The surface covered by the binder is a strongly acidic stretch of β-strand on a KH domain-containing protein from Bdellovibrio, together with the loop leading into it and parts of a neighbouring strand and helix. The binder is a nanobody, numbered sequentially along its chain rather than by an antibody scheme. All structures here are predicted, and every change in binding is a model's estimate, not a measurement.

Target sequence: MSTKFPVVIKRVLKADSDSLPTEPLTPVRDPQTQDLARKQILEIINFALKKLVSQPEKTEAEIQIGERTTLFVINTIQTDFGRILGSGGKTIGSLRTLVTAMAANQGIRAVVQIANEESYFLNKNHGK

Starting nanobody: QVQLVESGGGLVQAGGSLKVSCAASGRLSSTYRVAWFRQAPGKEREFVSGIWASGGTDYADSVKGRFTISRDNTKNTVSLQMDSLKPEDTAVYYCAAKNLYYAGLFKESAFQYWGQGTQVTVSS

Folding the sequences together gives this model.
């Protein structure tokens, strides 16, 4: 991705706010606003997941905040991995694209992962 | 903040039943995951049973079919019905809770709120 989220400083003039011909875009970066955004994105993910899986009662994403990246970790049962992945990974790919865009609008770098995805592929490759 | 208080522990004969309950003093919304852990003398604390925020239940292999976890959101309680008890079930039982804003599923280290524990003793 070549587009970086612009960091724009809004300058507020006390006496005359009309003196600025062009205001730079100011990303929302305060920690409380970003934390709210993470919670809202998590709710969207969880709502979508529950429409994709056979056992929504055992399907939930969780947040892991790193220094530069917010990780949304999907927990589900092994038999639902395929429903979340979709044919050729297209379903999870679409979810990742949406989450990345929503997070970037709030100055958040986001990644979506399925917990234990490596074990799923190993088991599938060995049969059953 | 959520404060958790366990109750219902005690002494019971092998083959018997006991119910332990966990009452929360704060709000335990549907976004919280709740679990029971236990610690026998000289052993590390281990997962027993958990309930997903979305309502599903999980059990350690050693208790499957004998223990039943349930949640009553109206009373803000989580209970563990323990049937067919064995001496090896003797332990301090802890209730724990976490929200989904911290990853870890049912890993002990992921739980933010803990009760003080209730002793369950199963005599042979």
């Amino acid at each position: 991705m070549s587009t970086k989220f612009p960091v724009v400083i809004k300058r507020v003039l006390k006496a005359d706010s009309d003196s600025l011909p062009t205001e730079p875009l100011t990303p929302v970066r305060d920690p409380q606003t970003q934390d709210l955004a993470r919670k809202q994105i998590l709710e969207i993910i969880n709502f979508a997941l529950k429409k994709l899986v056979s056992q929504p009662e055992k399907t939930e994403a969780e947040i892991q905040i790193g220094e530069r990246t917010t990780l949304f970790v999907i927990n589900t049962i092994q038999t639902d991995f395929g429903r979340i992945l979709g044919s050729g990974g297209k379903t999870i790919g679409s979810l990742r694209t949406l989450v990345t865009a929503m997070a970037a609008n709030q100055g958040i770098r986001a990644v979506v992962q399925i917990a234990n995805e490596e074990s799923y592929f190993l088991n599938k490759n060995h049969g059953k | 903040q959520v404060q958790l208080v366990e109750s219902g522990g005690g002494l019971v004969q092998a083959g018997g039943s006991l119910k332990v309950s966990c009452a929360a003093s704060g709000r335990l919304s549907s976004t919280y995951r709740v679990a029971w852990f236990r610690q026998a003398p000289g052993k590390e604390r281990e997962f027993v049973s958990g309930i997903w925020a979305s309502g599903g239940t999980d059990y350690a292999d050693s208790v499957k079919g004998r223990f039943t976890i349930s949640r009553d959101n109206t009373k803000n309680t989580v209970s563990l019905q323990m049937d067919s008890l064995k001496p090896e079930d003797t332990a301090v039982y802890y209730c724990a809770a976490k929200n989904l804003y911290y990853a870890g599923l049912f890993k002990e280290s992921a739980f933010q709120y803990w009760g003080q524990g209730t002793q369950v003793t199963v005599s042979s």

At the start, CDR2 lies along the target loop from P56 to T59. Binder W52 rests against target K58, T59, E60 and N75, and binder D58 forms a salt bridge with target K58. CDR3 makes backbone hydrogen bonds with target E62 and I63. Binder R33, in CDR1, pairs with the charges of target E60 and E62, and binder K98 also pairs with E62. This design is the first baseline, and each mutant is built on and compared with the best design so far.

S54A, in CDR2, is predicted to be tolerated, with binding about unchanged. The serine hydrogen-bonds to target E60 and to the backbone of target P56 and E57. Alanine gives up those side-chain bonds but touches E57 and E60 and keeps a backbone bond to E60. The hydroxyl seems to add little, perhaps because water serves its partners equally well. The baseline stays.

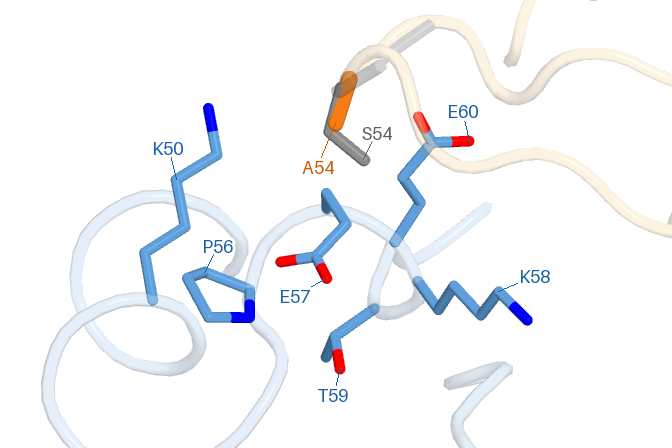
S54A beside target P56, E57 and E60, with the old side chain in gray, the new one in orange and target residues in blue. Throughout, dashed lines are the polar contacts of just the one model drawn; a bond that most other predictions lack is treated as absent in the text.

A53R gives a predicted gain. The CDR2 alanine offers target E60 only a backbone hydrogen bond, whereas arginine lies against E60 and forms a salt bridge with it. Binder S54 trades its bonds to target E57 and E60 for one to target K50, and binder L100 now reaches target L42. Added positive charge beside an acidic strand is the likely benefit. This mutant becomes the baseline.

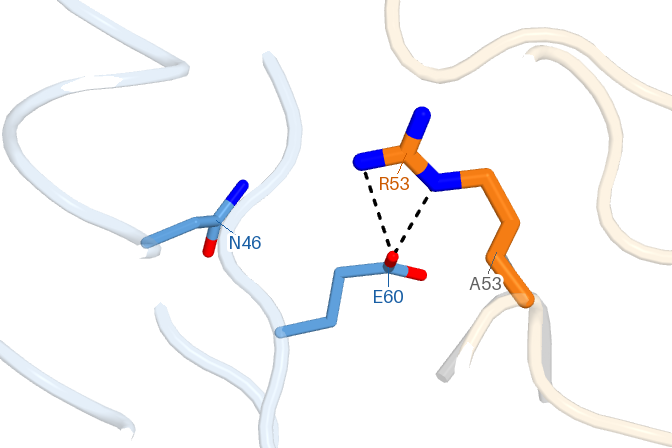
A53R with target N46 and E60.

L105Q, in CDR3, is predicted to be severely damaging. Leucine sits against target N75 while its backbone bonds to target E62. With glutamine, the model cannot place the nanobody reliably, so there are no new contacts to inspect. A polar amide may be a poor substitute for leucine's hydrophobic surface. The mutation is dropped.

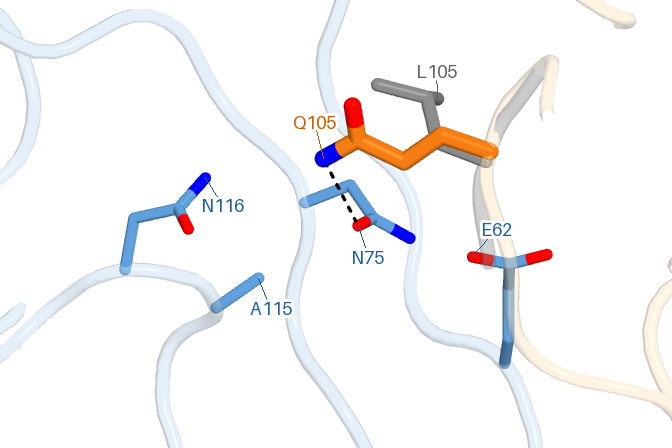
L105Q with target E62, N75, A115 and N116.

L105G also brings a large predicted loss. The backbone bond to target E62 survives, but the contact with target N75 disappears, as does the bond from binder S54 to target K50. Glycine removes bulk and loosens the loop. Together with the glutamine result, this suggests that the position needs both size and nonpolar character. L105 stays.

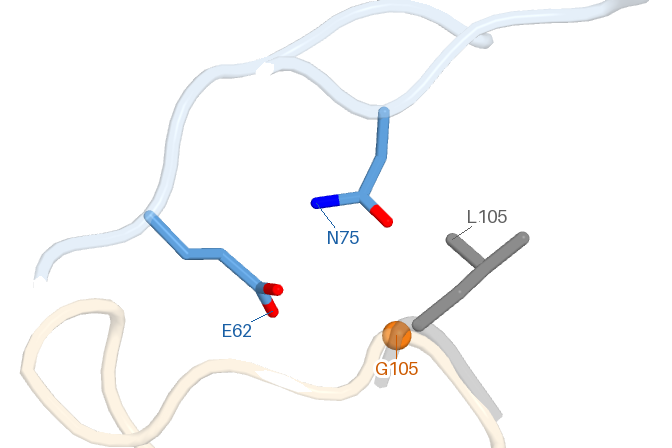
L105G near target E62 and N75, with the old binder laid onto the new pose.

R33M, Y102L and A103L together are predicted to diminish binding sharply. In the baseline, binder R33 forms salt bridges with target E60 and E62, the backbones of binder Y102 and A103 bond to target I63, and A103 touches target V73. No dependable complex emerges for the mutant. Losing the positive charge is a plausible cause, but it cannot be separated from the CDR3 changes. None is kept.

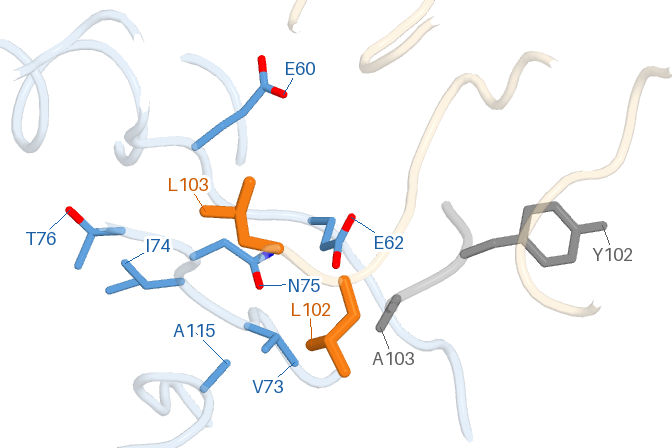
Y102L and A103L near target E60, E62, V73 and N75, with the mutant laid onto the baseline pose.

For W52R, D58E and L100W combined, the predicted loss is large. These replace the aromatic ring over the target loop, lengthen the acid paired with target K58, and put a bulky ring where leucine meets target L42 and E60. The mutant's position on the target is uncertain, and any of the changes could be responsible. The baseline is unchanged.

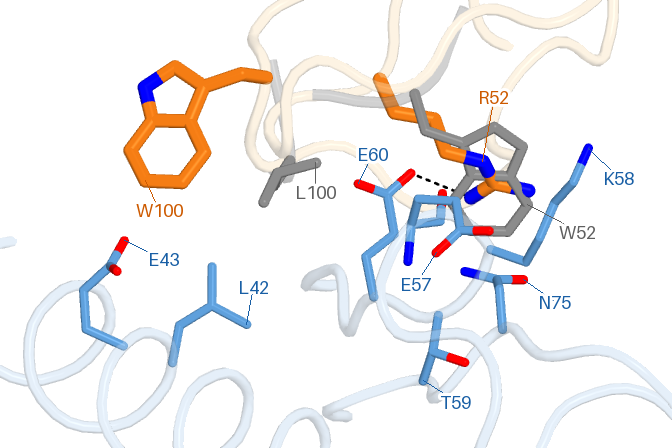
W52R and L100W with target L42, K58, T59, E60 and N75.

The combination of R33W, Y102L and A103M is predicted to be highly damaging. Tryptophan cannot reproduce the arginine's salt bridges to target E60 and E62, and methionine needs more room than alanine beside target V73. The model settles on no convincing arrangement, so lost charge and crowding remain only possibilities. These mutations are set aside.

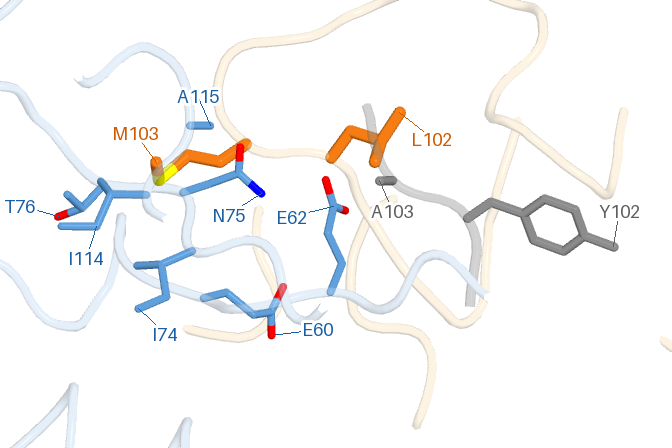
Y102L and A103M near target E60, E62 and N75, with the mutant superimposed on the baseline pose.

Y102N is predicted to boost binding. Asparagine keeps the tyrosine's main-chain bond to target I63, so that bond does not need the ring. Elsewhere, binder Y101 gains a hydrogen bond to target D35, binder R33 settles against target E62, and binder S54 switches from target K50 to the backbone of E57. Binder A103 loses its main-chain bond to I63. The smaller residue may let CDR3 sit more comfortably, though no single contact explains the gain. Y102N joins A53R in the baseline.

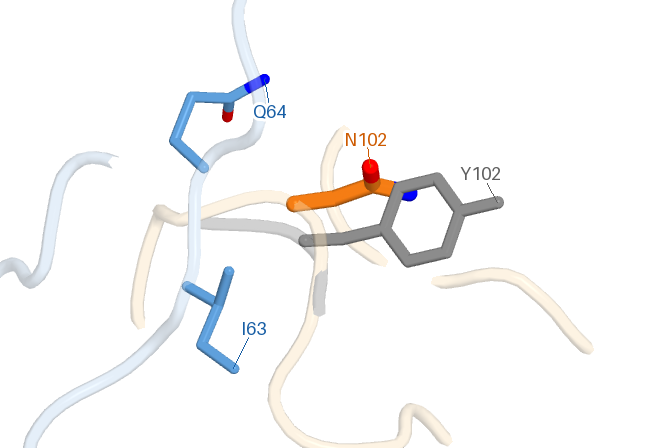
Y102N with target I63 and Q64.

A103P leaves predicted binding essentially level. Alanine touches target V73 and makes a backbone hydrogen bond to target Q64. Proline loses that bond, but its ring fits against target E62, I63, Q64 and V73. Broader contact appears to offset the missing bond. The baseline retains alanine.

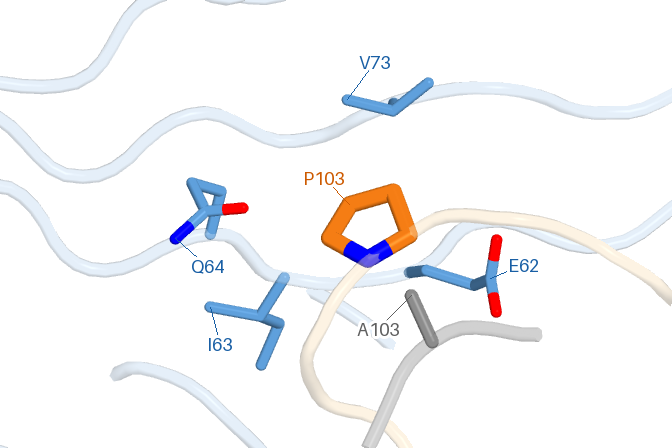
A103P with target E62, I63, Q64 and V73.

S54D produces a predicted loss. Aspartate forms a salt bridge with target K50 and still touches target E57, but the serine's bond to the E57 backbone goes, as does the bond from binder Y101 to target D35. Since alanine is tolerated here in the starting design, the likelier problem is a negative charge close to target E57 and E60. A new salt bridge need not outweigh repulsive surroundings. The mutation is not kept.

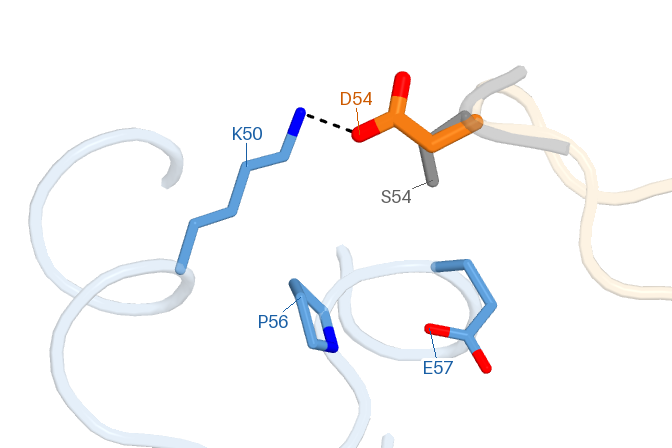
S54D with target K50, P56 and E57.

L100P, in CDR3, is predicted to diminish binding. Proline preserves the contact with target L42 and the main-chain bond to target I63, but no longer reaches target E60. Binder Y101 exchanges target D35 and I65 for L42, and the backbone bond of binder A103 moves from target Q64 to I63. The short, rigid ring probably covers less of the strand and disturbs its neighbours. Leucine remains.

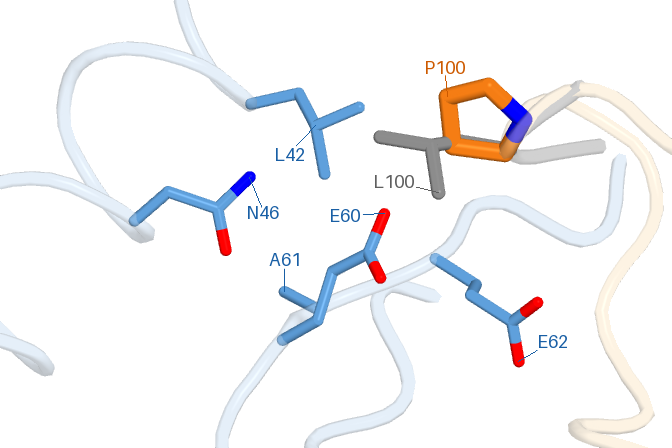
L100P with target L42, N46, E60 and E62.

With G56Q in CDR2 comes a large predicted loss. Glycine bonds main chain to main chain with target E57, while the glutamine mutant has no trustworthy placement. This close approach may leave no room for a long side chain, or may require a backbone shape that favors glycine. G56 stays.

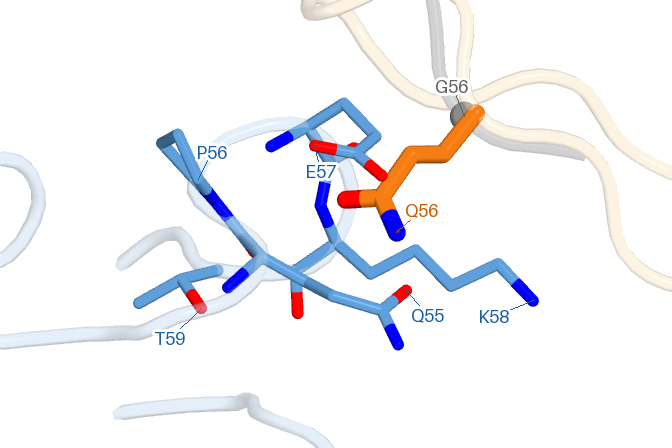
G56Q near target P56, E57 and K58, with the mutant overlaid on the baseline pose.

S54A, A103P and E108P together are predicted to be advantageous. Binder A54 still touches target E57 without the serine's hydrogen bond, and binder P103 again trades a backbone bond for contact with target E62, I63, Q64 and V73. Position 108 in CDR3 has no persistent target contact before or after. Binder L100 gains contact with target E62, while binder Y101 loses its bond to target D35. S54A and A103P are each neutral when tried singly, so E108P may help by stiffening the loop or removing a negative charge. It is not tested alone, however, and the gain may depend on the combination. All three enter the baseline.

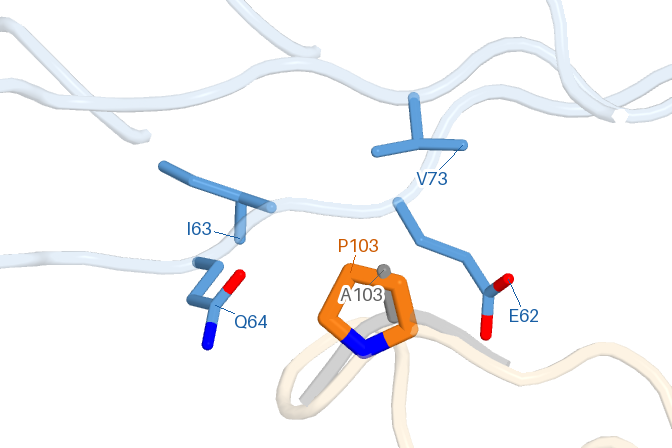
A103P in the combined mutant, with target E62, I63, Q64 and V73.

G56S, N99G and P103Y jointly give a steep predicted loss. They add a side chain to the glycine beside target E57, remove one that only grazes target E62, and replace the compact proline near target V73 with a large aromatic group. No reliable binding geometry is found. The result is consistent with a preference for glycine at binder position 56, but does not isolate it. The baseline holds.

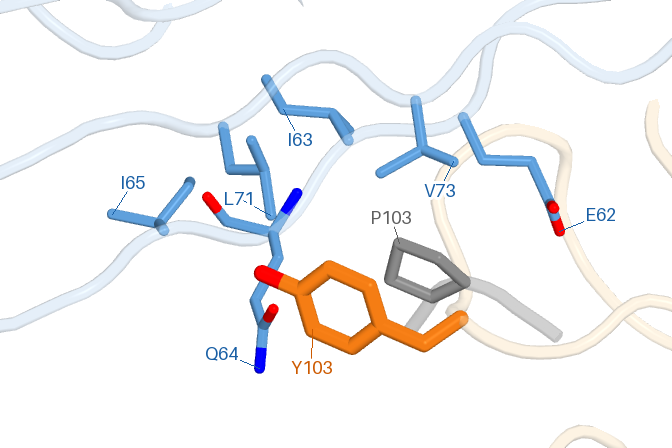
P103Y near target E62, I63, Q64 and V73, with the mutant laid onto the baseline pose.

R53A, A54S and D58E are together predicted to be strongly damaging. The nanobody shifts on the target, losing the salt bridges from binder R53 to target E60 and from binder D58 to target K58. Binder A53 now brushes target E43, binder S54 meets target F47, and binder E58 has no stable partner. The main-chain bond from binder N102 to target I63 also goes. Because A53 and S54 suit the original pose in the starting design, suspicion falls on D58E, although it is never tested alone. The mutant is discarded.

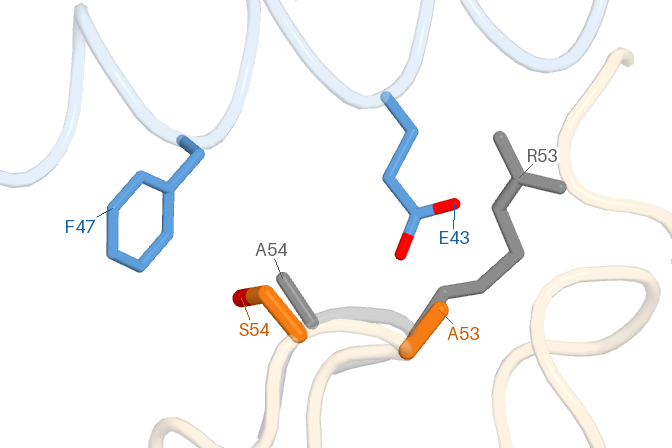
R53A and A54S near target E43 and F47, with the old binder laid onto the new pose.

The best design overall carries A53R, S54A, Y102N, A103P and E108P. It shows a large predicted gain over the start, and its interface is modelled with confidence.

Final nanobody: QVQLVESGGGLVQAGGSLKVSCAASGRLSSTYRVAWFRQAPGKEREFVSGIWRAGGTDYADSVKGRFTISRDNTKNTVSLQMDSLKPEDTAVYYCAAKNLYNPGLFKPSAFQYWGQGTQVTVSS

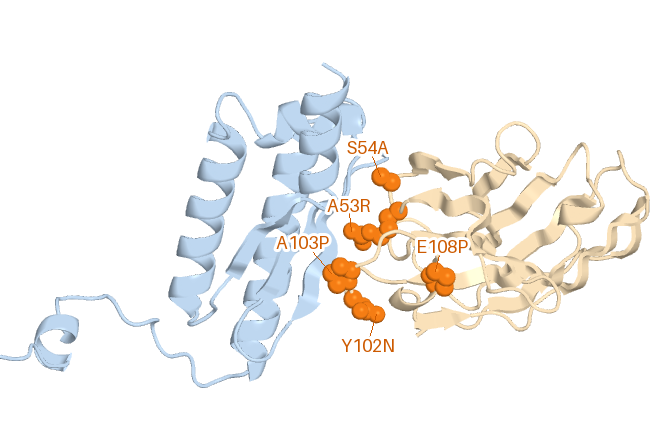
The final complex, with the target in pale blue, the binder in pale orange and side chains that differ from the start as orange spheres.

The predictions favor a binder that meets target E60 and E62 with positive side chains, here R33, R53 and K98, while its CDR3 backbone bonds to target E62 and I63. Within CDR3, they favor leucine at 100 and 105 and asparagine over tyrosine at 102. Binder Y101 covers target I63 and I65, a compact alanine or proline suits binder position 103, and proline at 108 is supported only in combination. In CDR2, the favored design retains aromatic W52, glycine at 56, a small neutral residue at 54, and D58 opposite target K58, though the evidence for W52 and D58, as for R33, comes from contacts and combined mutations. The binder changes that the predictions most clearly argue against are an acid at 54, a long side chain at 56, proline at 100, and a polar or absent side chain at 105.